Minibinder variants against a bacterial pyridoxamine 5'-phosphate oxidase domain protein

The target is a bacterial protein with a putative pyridoxamine 5'-phosphate oxidase domain, and the sequence here may cover only one domain. The site spans several strand residues, a short stretch of helix and neighbouring loops, one of them rich in glycine and proline.

Target sequence: MADLHEIAPSFVEMAHQIVWCTVSTVDSSDRPRSRVLHPLWEWQDGELTGWILTGATPAKRAHLARSPHVACNYWTPSHDTCLAECHAEWVADLDTKTRIWNLFREAPEPLGYDPGGIGVPGWTGPDAPTVALLRLRPWRLRVLPGENLAKGVPVTSWRA

Starting design, a minibinder of 91 residues: NSSADFSIEAAVVEDDGELYLDVLYRSDVPSRSTGGPVEFFIRALVDPEDLEYAREMRKELVKGLRKIAEKDPDPDTIRSAVLRFILAVFN

The two are predicted to dock like this:
């Protein structure tokens, strides 16, 4: 099993190349629910954090209030795969939302996008009432480049 | 040639036991891709748990789309904006 500082750069590199992520939550009947979202991952100061700008729908709020756990799964046709299993929390702090808003806007394509102006109607700034921020804190990571699968190289994994 | 005339209608509706957010856009400005006046209709499925959220977000959508259409009423631009809103706010 790898240490966090060994796996996190590889996870971030792969996730930021793939970009679109299946994110799973658990509903009130213990059923998995999933949707495609667009996380950005920060690796700094020995800590890996994921960020999602999204709408805080009642369904997602209810799921996460009951069970604050998400699975984030990435896959490409080349069979690159990586996974983050996370604790998730909503972040209301405007300074944090502003920093993350700018982080998305400044990130290179294909990861980055401008959340304001012509990207999403009504998302005029990080203080817009329809903008919510989700913080993800991984407790488990896995990274498997598709080429390693073909070579029989083991999956790289970490758990808190 | 570039008229600012457009209309945006959005409603949360129930149809055949399902809940939807419907968006109808009409513009007198010709579509850059087809060259003619364009009307489009988008219907997005809404989770029943999100009914009141959808009603509130309908208002935010119309307000935001109007600002975009005032700068660029091209139906292709507006259609893309509706789809981006659905993905960002409802997914």
């Amino acid at each position: 099993m790898a240490d966090l500082h060994e796996i996190a750069p590889s996870f971030v590199e792969m996730a930021h190349q793939i970009v679109w992520c299946t994110v799973s939550t658990v509903d009130s009947s213990d059923r998995p629910r999933s949707r495609v979202l667009h996380p950005l991952w920060e690796w700094q100061d020995g800590e890996l954090t994921g960020w999602i700008l999204t709408g805080a729908t009642p369904a997602k709020r209810a799921h996460l209030a009951r069970s604050p756990h998400v699975a984030c799964n990435y896959w490409t046709p080349s069979h690159d795969t990586c996974l983050a299993e996370c604790h998730a929390e909503w972040v209301a702090d405007l300074d944090t939302k502003t920093r993350i808003w700018n982080l998305f806007r400044e990130a290179p394509e294909p990861l980055g996008y401008d959340p304001g102006g012509i990207g999403v109607p009504g998302w005029t700034g990080p203080d817009a009432p329809t903008v919510a921020l989700l913080r993800l804190r991984p407790w488990r990571l896995r990274v498997l480049p598709g080429e390693n699968l073909a070579k029989g190289v083991p999956v790289t994994s970490w758990r808190a | 040639n570039s008229s600012a005339d457009f209309s945006i209608e959005a409603a949360v509706v129930e149809d055949d036991g399902e809940l939807y957010l419907d968006v109808l856009y009409r513009s007198d400005v010709p579509s850059r891709s087809t060259g003619g006046p364009v009307e489009f209709f988008i219907r997005a499925l809404v989770d029943p748990e999100d009914l009141e959220y959808a009603r509130e977000m309908r208002k935010e959508l119309v307000k935001g789309l109007r600002k975009i259409a005032e700068k660029d009423p091209d139906p292709d631009t507006i259609r893309s904006a509706v789809l981006r809103f659905i993905l960002a706010v409802f997914n």

All structures here are computed, and every statement about binding is a prediction drawn from a modelled interface, not a measurement.

In the starting design, binder residues Leu61, Leu65 and Ile68 of the first helix and Ala81 and Phe85 of the second gather around target Pro121. An acidic binder loop meets target Arg33, Pro58 and Ala59, and the binder's C terminus lies against target Arg35 and Val36. Each mutant makes one substitution in the working design, meaning the best binder so far, which at first is the starting design.

With glutamate in place of Tyr53, computed binding goes down sharply. The tyrosine, in the first helix, lies across target Ala56, Thr57 and Pro58. Glutamate keeps only Pro58 of these and forms a salt bridge with target Arg61, while binder Glu49 loses its contact with target Ala59. The new charge pair apparently cannot replace the ring's broad packing surface.

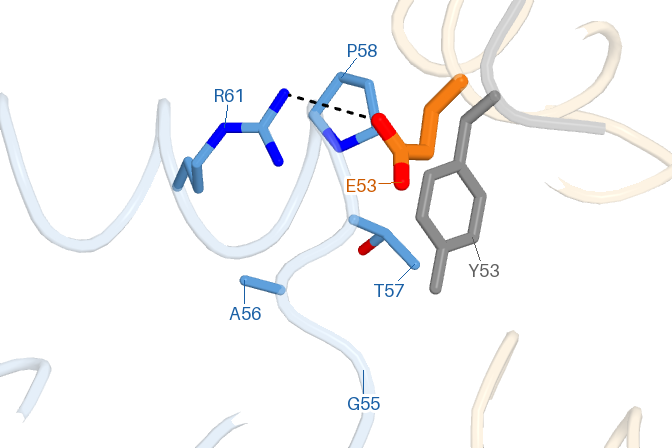
Glutamate (orange) in place of Tyr53 (gray), with target residues in blue, including Ala56, Thr57, Pro58 and Arg61. The close-ups each come from a single predicted structure, whose polar contacts are dashed; a bond that most other predictions lack is treated as absent in the text.

Tyrosine in place of Ala81 leaves predicted binding about the same. The alanine rests on target Pro121, whereas tyrosine reaches target Ile118 and Gly119 and hydrogen bonds to the backbone of Gly117. Elsewhere the binder gains contacts with target Ala59 and Val36, but its Ala88 comes away from target Val120. Gains and losses may cancel, and alanine stays.

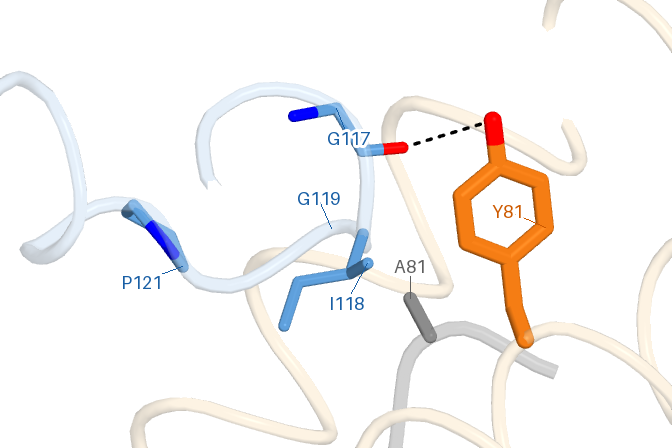
Tyrosine in place of Ala81, with target Gly117, Ile118, Gly119 and Pro121.

Histidine in place of Asp50 is neutral in silico. Both residues touch target Pro58 and hydrogen bond to the backbone of Ala59, and histidine also meets target Thr57. This suggests that the loop position does not depend on a negative charge, though the working design keeps aspartate.

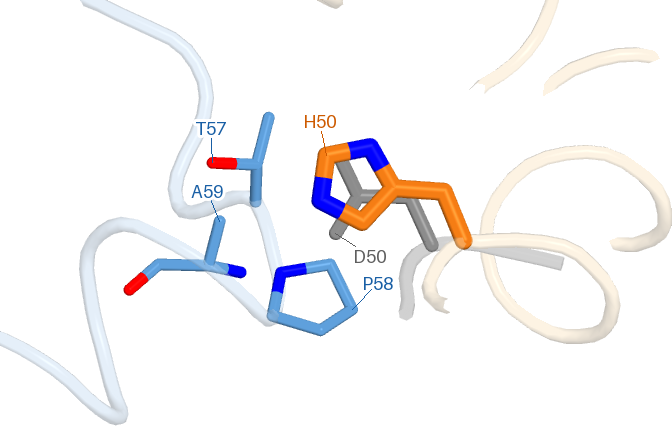
Histidine in place of Asp50, with target Thr57, Pro58 and Ala59.

The mutant with methionine in place of Tyr53 is expected to be a weaker binder. Methionine holds on to target Thr57 but gives up Ala56 and Pro58. Taken with the glutamate result, this suggests that the flat ring covers the patch better than a flexible chain, whether charged or hydrophobic.

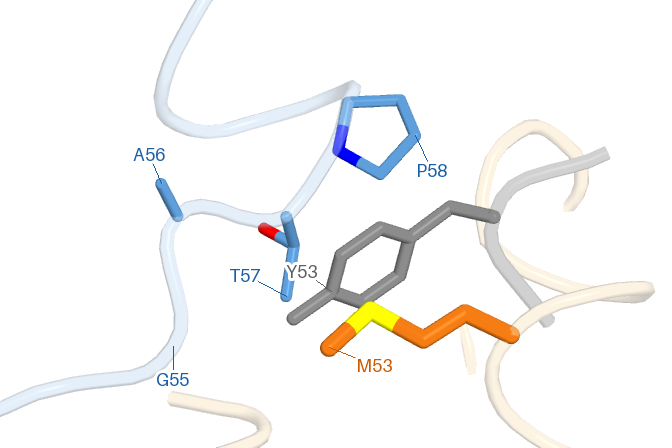
Methionine in place of Tyr53, with target Gly55, Ala56, Thr57 and Pro58.

Serine in place of Arg32 makes little difference to computed binding and is not kept. Neither residue has a lasting contact with the target from this binder loop, which is consistent with the result.

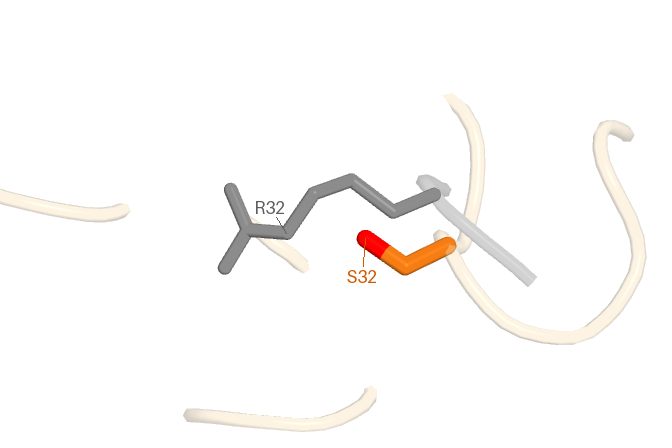
Serine in place of Arg32, with no target residue near enough to draw.

For arginine in place of Phe85, the predicted effect is negative. The phenylalanine sits against target Pro121. Arginine instead runs along target Ile118, Gly119 and Val120, hydrogen bonding to that loop's backbone, and binder Ala88 loses its packing with target Val120 and Trp123. Contacts also shift in the binder's acidic loop. The added polar bonds probably do not repay the lost hydrophobic packing.

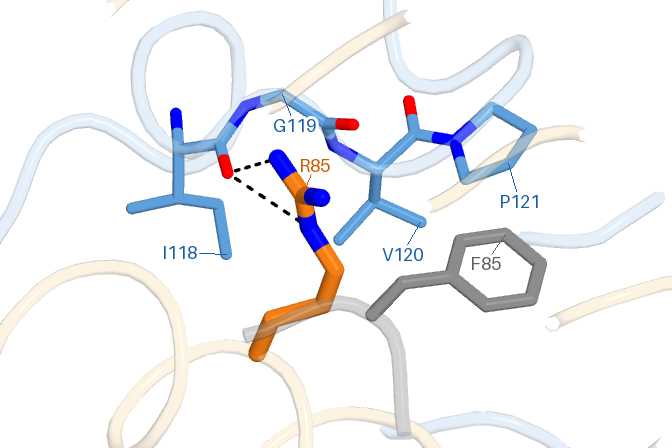
Arginine in place of Phe85, with target Ile118, Gly119, Val120 and Pro121.

Isoleucine in place of Asn91 underperforms in silico. The binder's terminal asparagine leans on target Arg35, hydrogen bonds to the backbone of target Val36, and uses its own backbone to bond with target Lys60. Isoleucine retains only the Arg35 contact, so the binder's end is likely less well anchored.

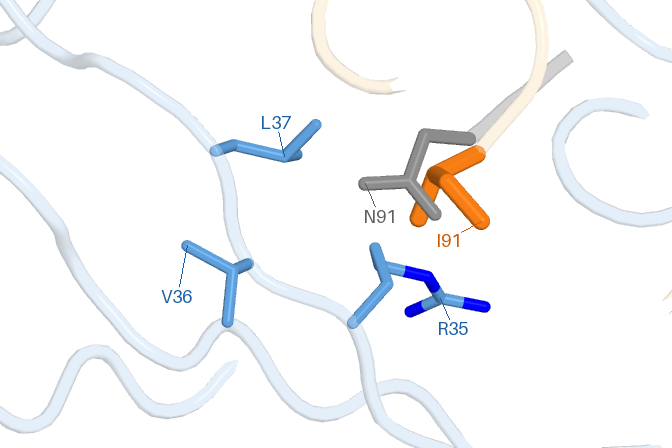
Isoleucine in place of Asn91, with target Arg35, Val36 and Leu37.

With tryptophan in place of Asn91, computed binding holds roughly level. Tryptophan lacks the hydrogen bond to target Val36, but it packs against Val36 and Arg35, and its backbone bonds to target Arg35 and Lys60. Staying engaged with Val36 and Lys60 may be what separates it from isoleucine. The working design is still the starting sequence.

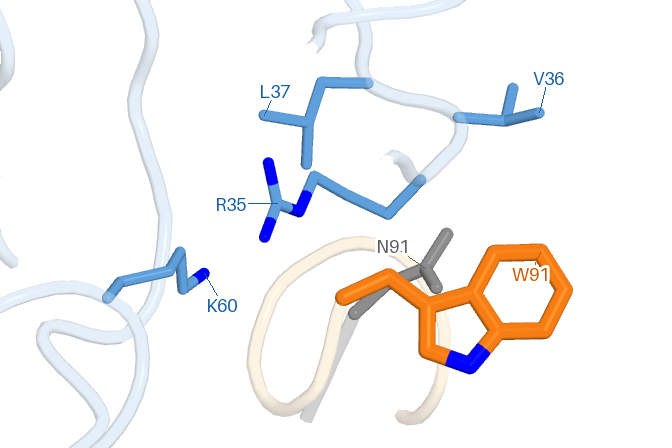
Tryptophan in place of Asn91, with target Arg35, Val36, Leu37 and Lys60.

Valine in place of Thr77 outperforms the working design in silico and is carried forward. Neither side chain makes a steady contact with the target, so contacts do not explain the gain. Exchanging a hydroxyl for a methyl group might help the second helix settle within the binder.

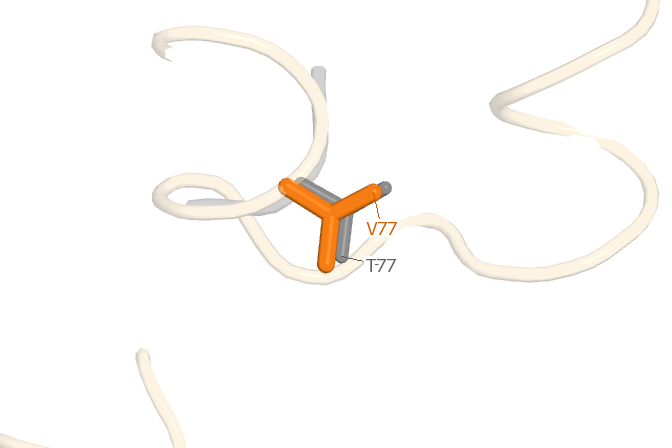
Valine in place of Thr77, with no target residue near enough to draw.

With valine in place of Glu60, computed binding goes up. The glutamate, in the first helix, lies against target Thr130, while valine only grazes target Pro121 and Gly122 in this model. A hydrogen bond from binder Arg84 to the backbone of target Ile118 also disappears. The contacts offer no clear reason for the gain, although removing a charge beside a largely nonpolar loop could help. Val60 joins Val77 in the working design.

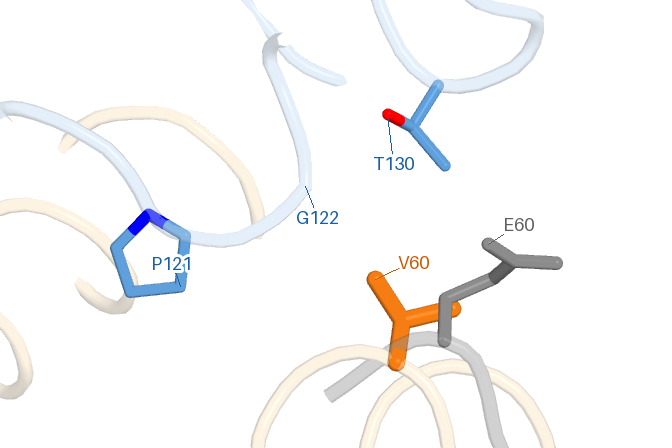
Valine in place of Glu60, with target Pro121, Gly122 and Thr130.

For valine in place of Lys71, the predicted effect is negligible. This first-helix position has no persistent target contact with either residue. Binder Arg84 picks up hydrogen bonds to the backbone of target Ile118 and Gly119, with no evident benefit, and lysine stays.

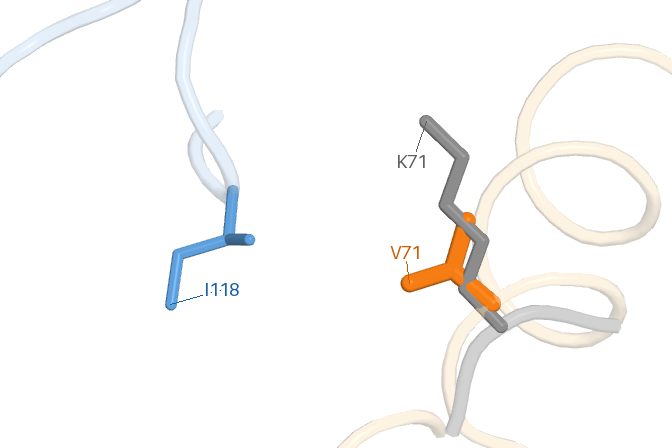
Valine in place of Lys71, with target Ile118.

The mutant with leucine in place of Phe90 is expected to be a stronger binder. At the end of the second helix, phenylalanine brushes target Thr57 and Lys60, and leucine brushes Thr57 alone. Such light contacts explain little, but the smaller side chain may fit more easily next to the binder's anchored terminus. The working design now carries Val60, Val77 and Leu90.

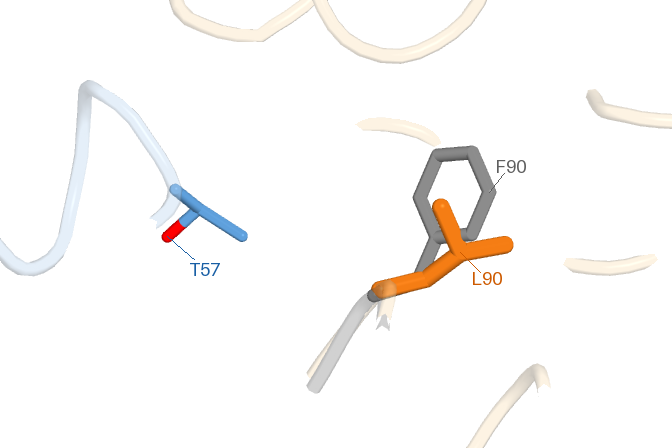
Leucine in place of Phe90, with target Thr57.

Methionine in place of Arg84 leaves computed binding essentially unchanged. From the second helix, arginine lies against target Tyr113 and Gly119. Methionine keeps Tyr113 and trades Gly119 for target Trp20 and Val120. The more hydrophobic set of contacts seems to be an even exchange, and it is not adopted.

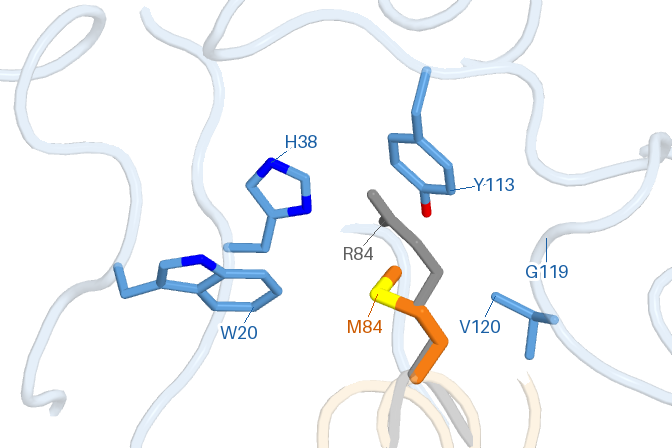
Methionine in place of Arg84, with target Trp20, Tyr113, Gly119 and Val120.

With aspartate in place of Leu65, computed binding goes down. The leucine belongs to the cluster around target Pro121. Aspartate hardly reaches the proline, and binder Leu61 loses its contact there too. A short, charged side chain probably disturbs this hydrophobic cluster beyond its own position.

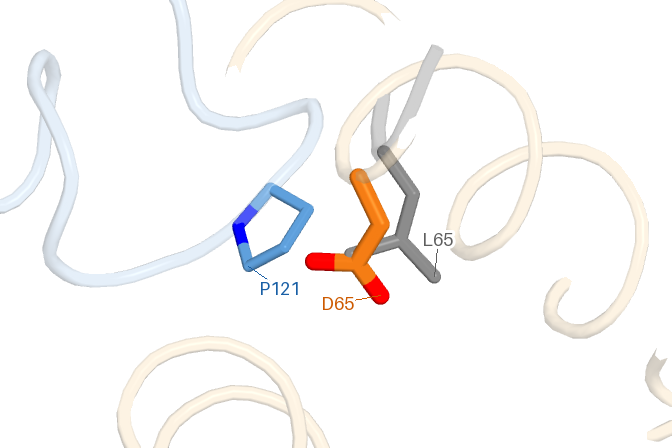
Aspartate in place of Leu65, with target Pro121.

Leucine in place of Arg84 performs on a par with the working design in silico. It keeps the contact with target Gly119 and exchanges Tyr113 for Trp20. As with methionine, the positive charge appears dispensable when some packing remains, but arginine is retained.

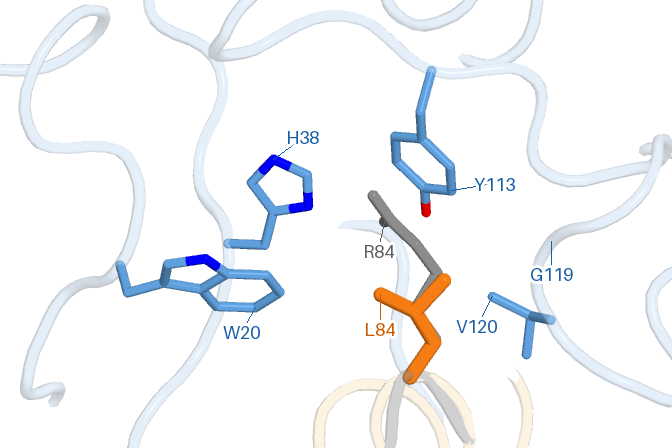
Leucine in place of Arg84, with target Trp20, Tyr113, Gly119 and Val120.

For phenylalanine in place of Leu87, the predicted effect is neutral. Both side chains reach from the second helix to target Trp20 and Val36. The ring finds no new partner, so leucine seems sufficient and stays.

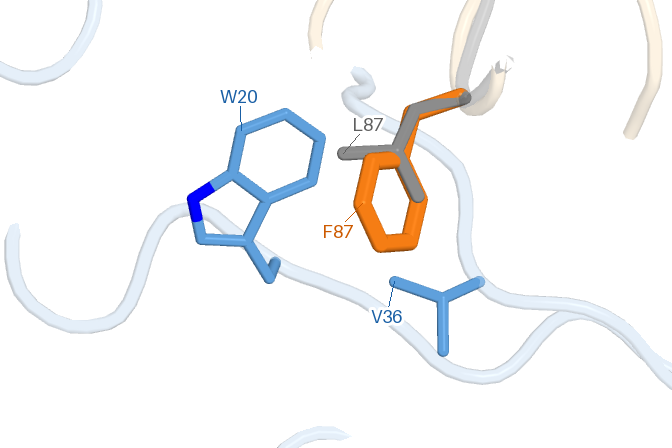
Phenylalanine in place of Leu87, with target Trp20 and Val36.

The best design overall has valine in place of Glu60, valine in place of Thr77 and leucine in place of Phe90. It is expected to be a much stronger binder than the starting design, and its interface is modelled with confidence. In that model, binder Val60 rests on target Thr130, and binder Glu49 joins Asp47 in pairing with target Arg33.

Final sequence: NSSADFSIEAAVVEDDGELYLDVLYRSDVPSRSTGGPVEFFIRALVDPEDLEYAREMRKVLVKGLRKIAEKDPDPDVIRSAVLRFILAVLN

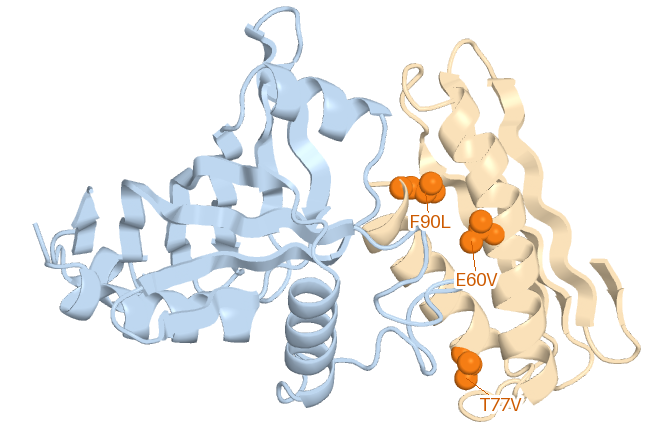
The final complex, with the target in pale blue, the binder in pale orange and the side chains that differ from the start as orange spheres.

Against this target, the predictions favor a binder that surrounds target Pro121 with hydrophobic side chains, here Leu61, Leu65, Ile68, Ala81 and Phe85, and lays the aromatic ring of its Tyr53 over target Thr57 and Pro58. At binder position 91 they favor a residue that stays engaged with target Arg35, Val36 and Lys60, as asparagine and tryptophan both do. The model also shows binder Ala88 bonding through its backbone to target Thr54 and Gly55, binder Ala88 and Val89 against target Trp123, and acidic residues at target Arg33, though no substitution tests these directly.

At the margins of the interface and beyond, the predictions favor modest aliphatic side chains: valine at binder positions 60 and 77 and leucine at 90. Binder positions 50, 81, 84 and 87 accept the alternatives tried without predicted gain. The substitutions to avoid, on this computed evidence, are charged residues at binder positions 65 and 85, flexible chains in place of the ring at 53, and isoleucine at 91. Where ring packing is lost at 53 or 85, a new salt bridge or new hydrogen bonds are not predicted to make up for it.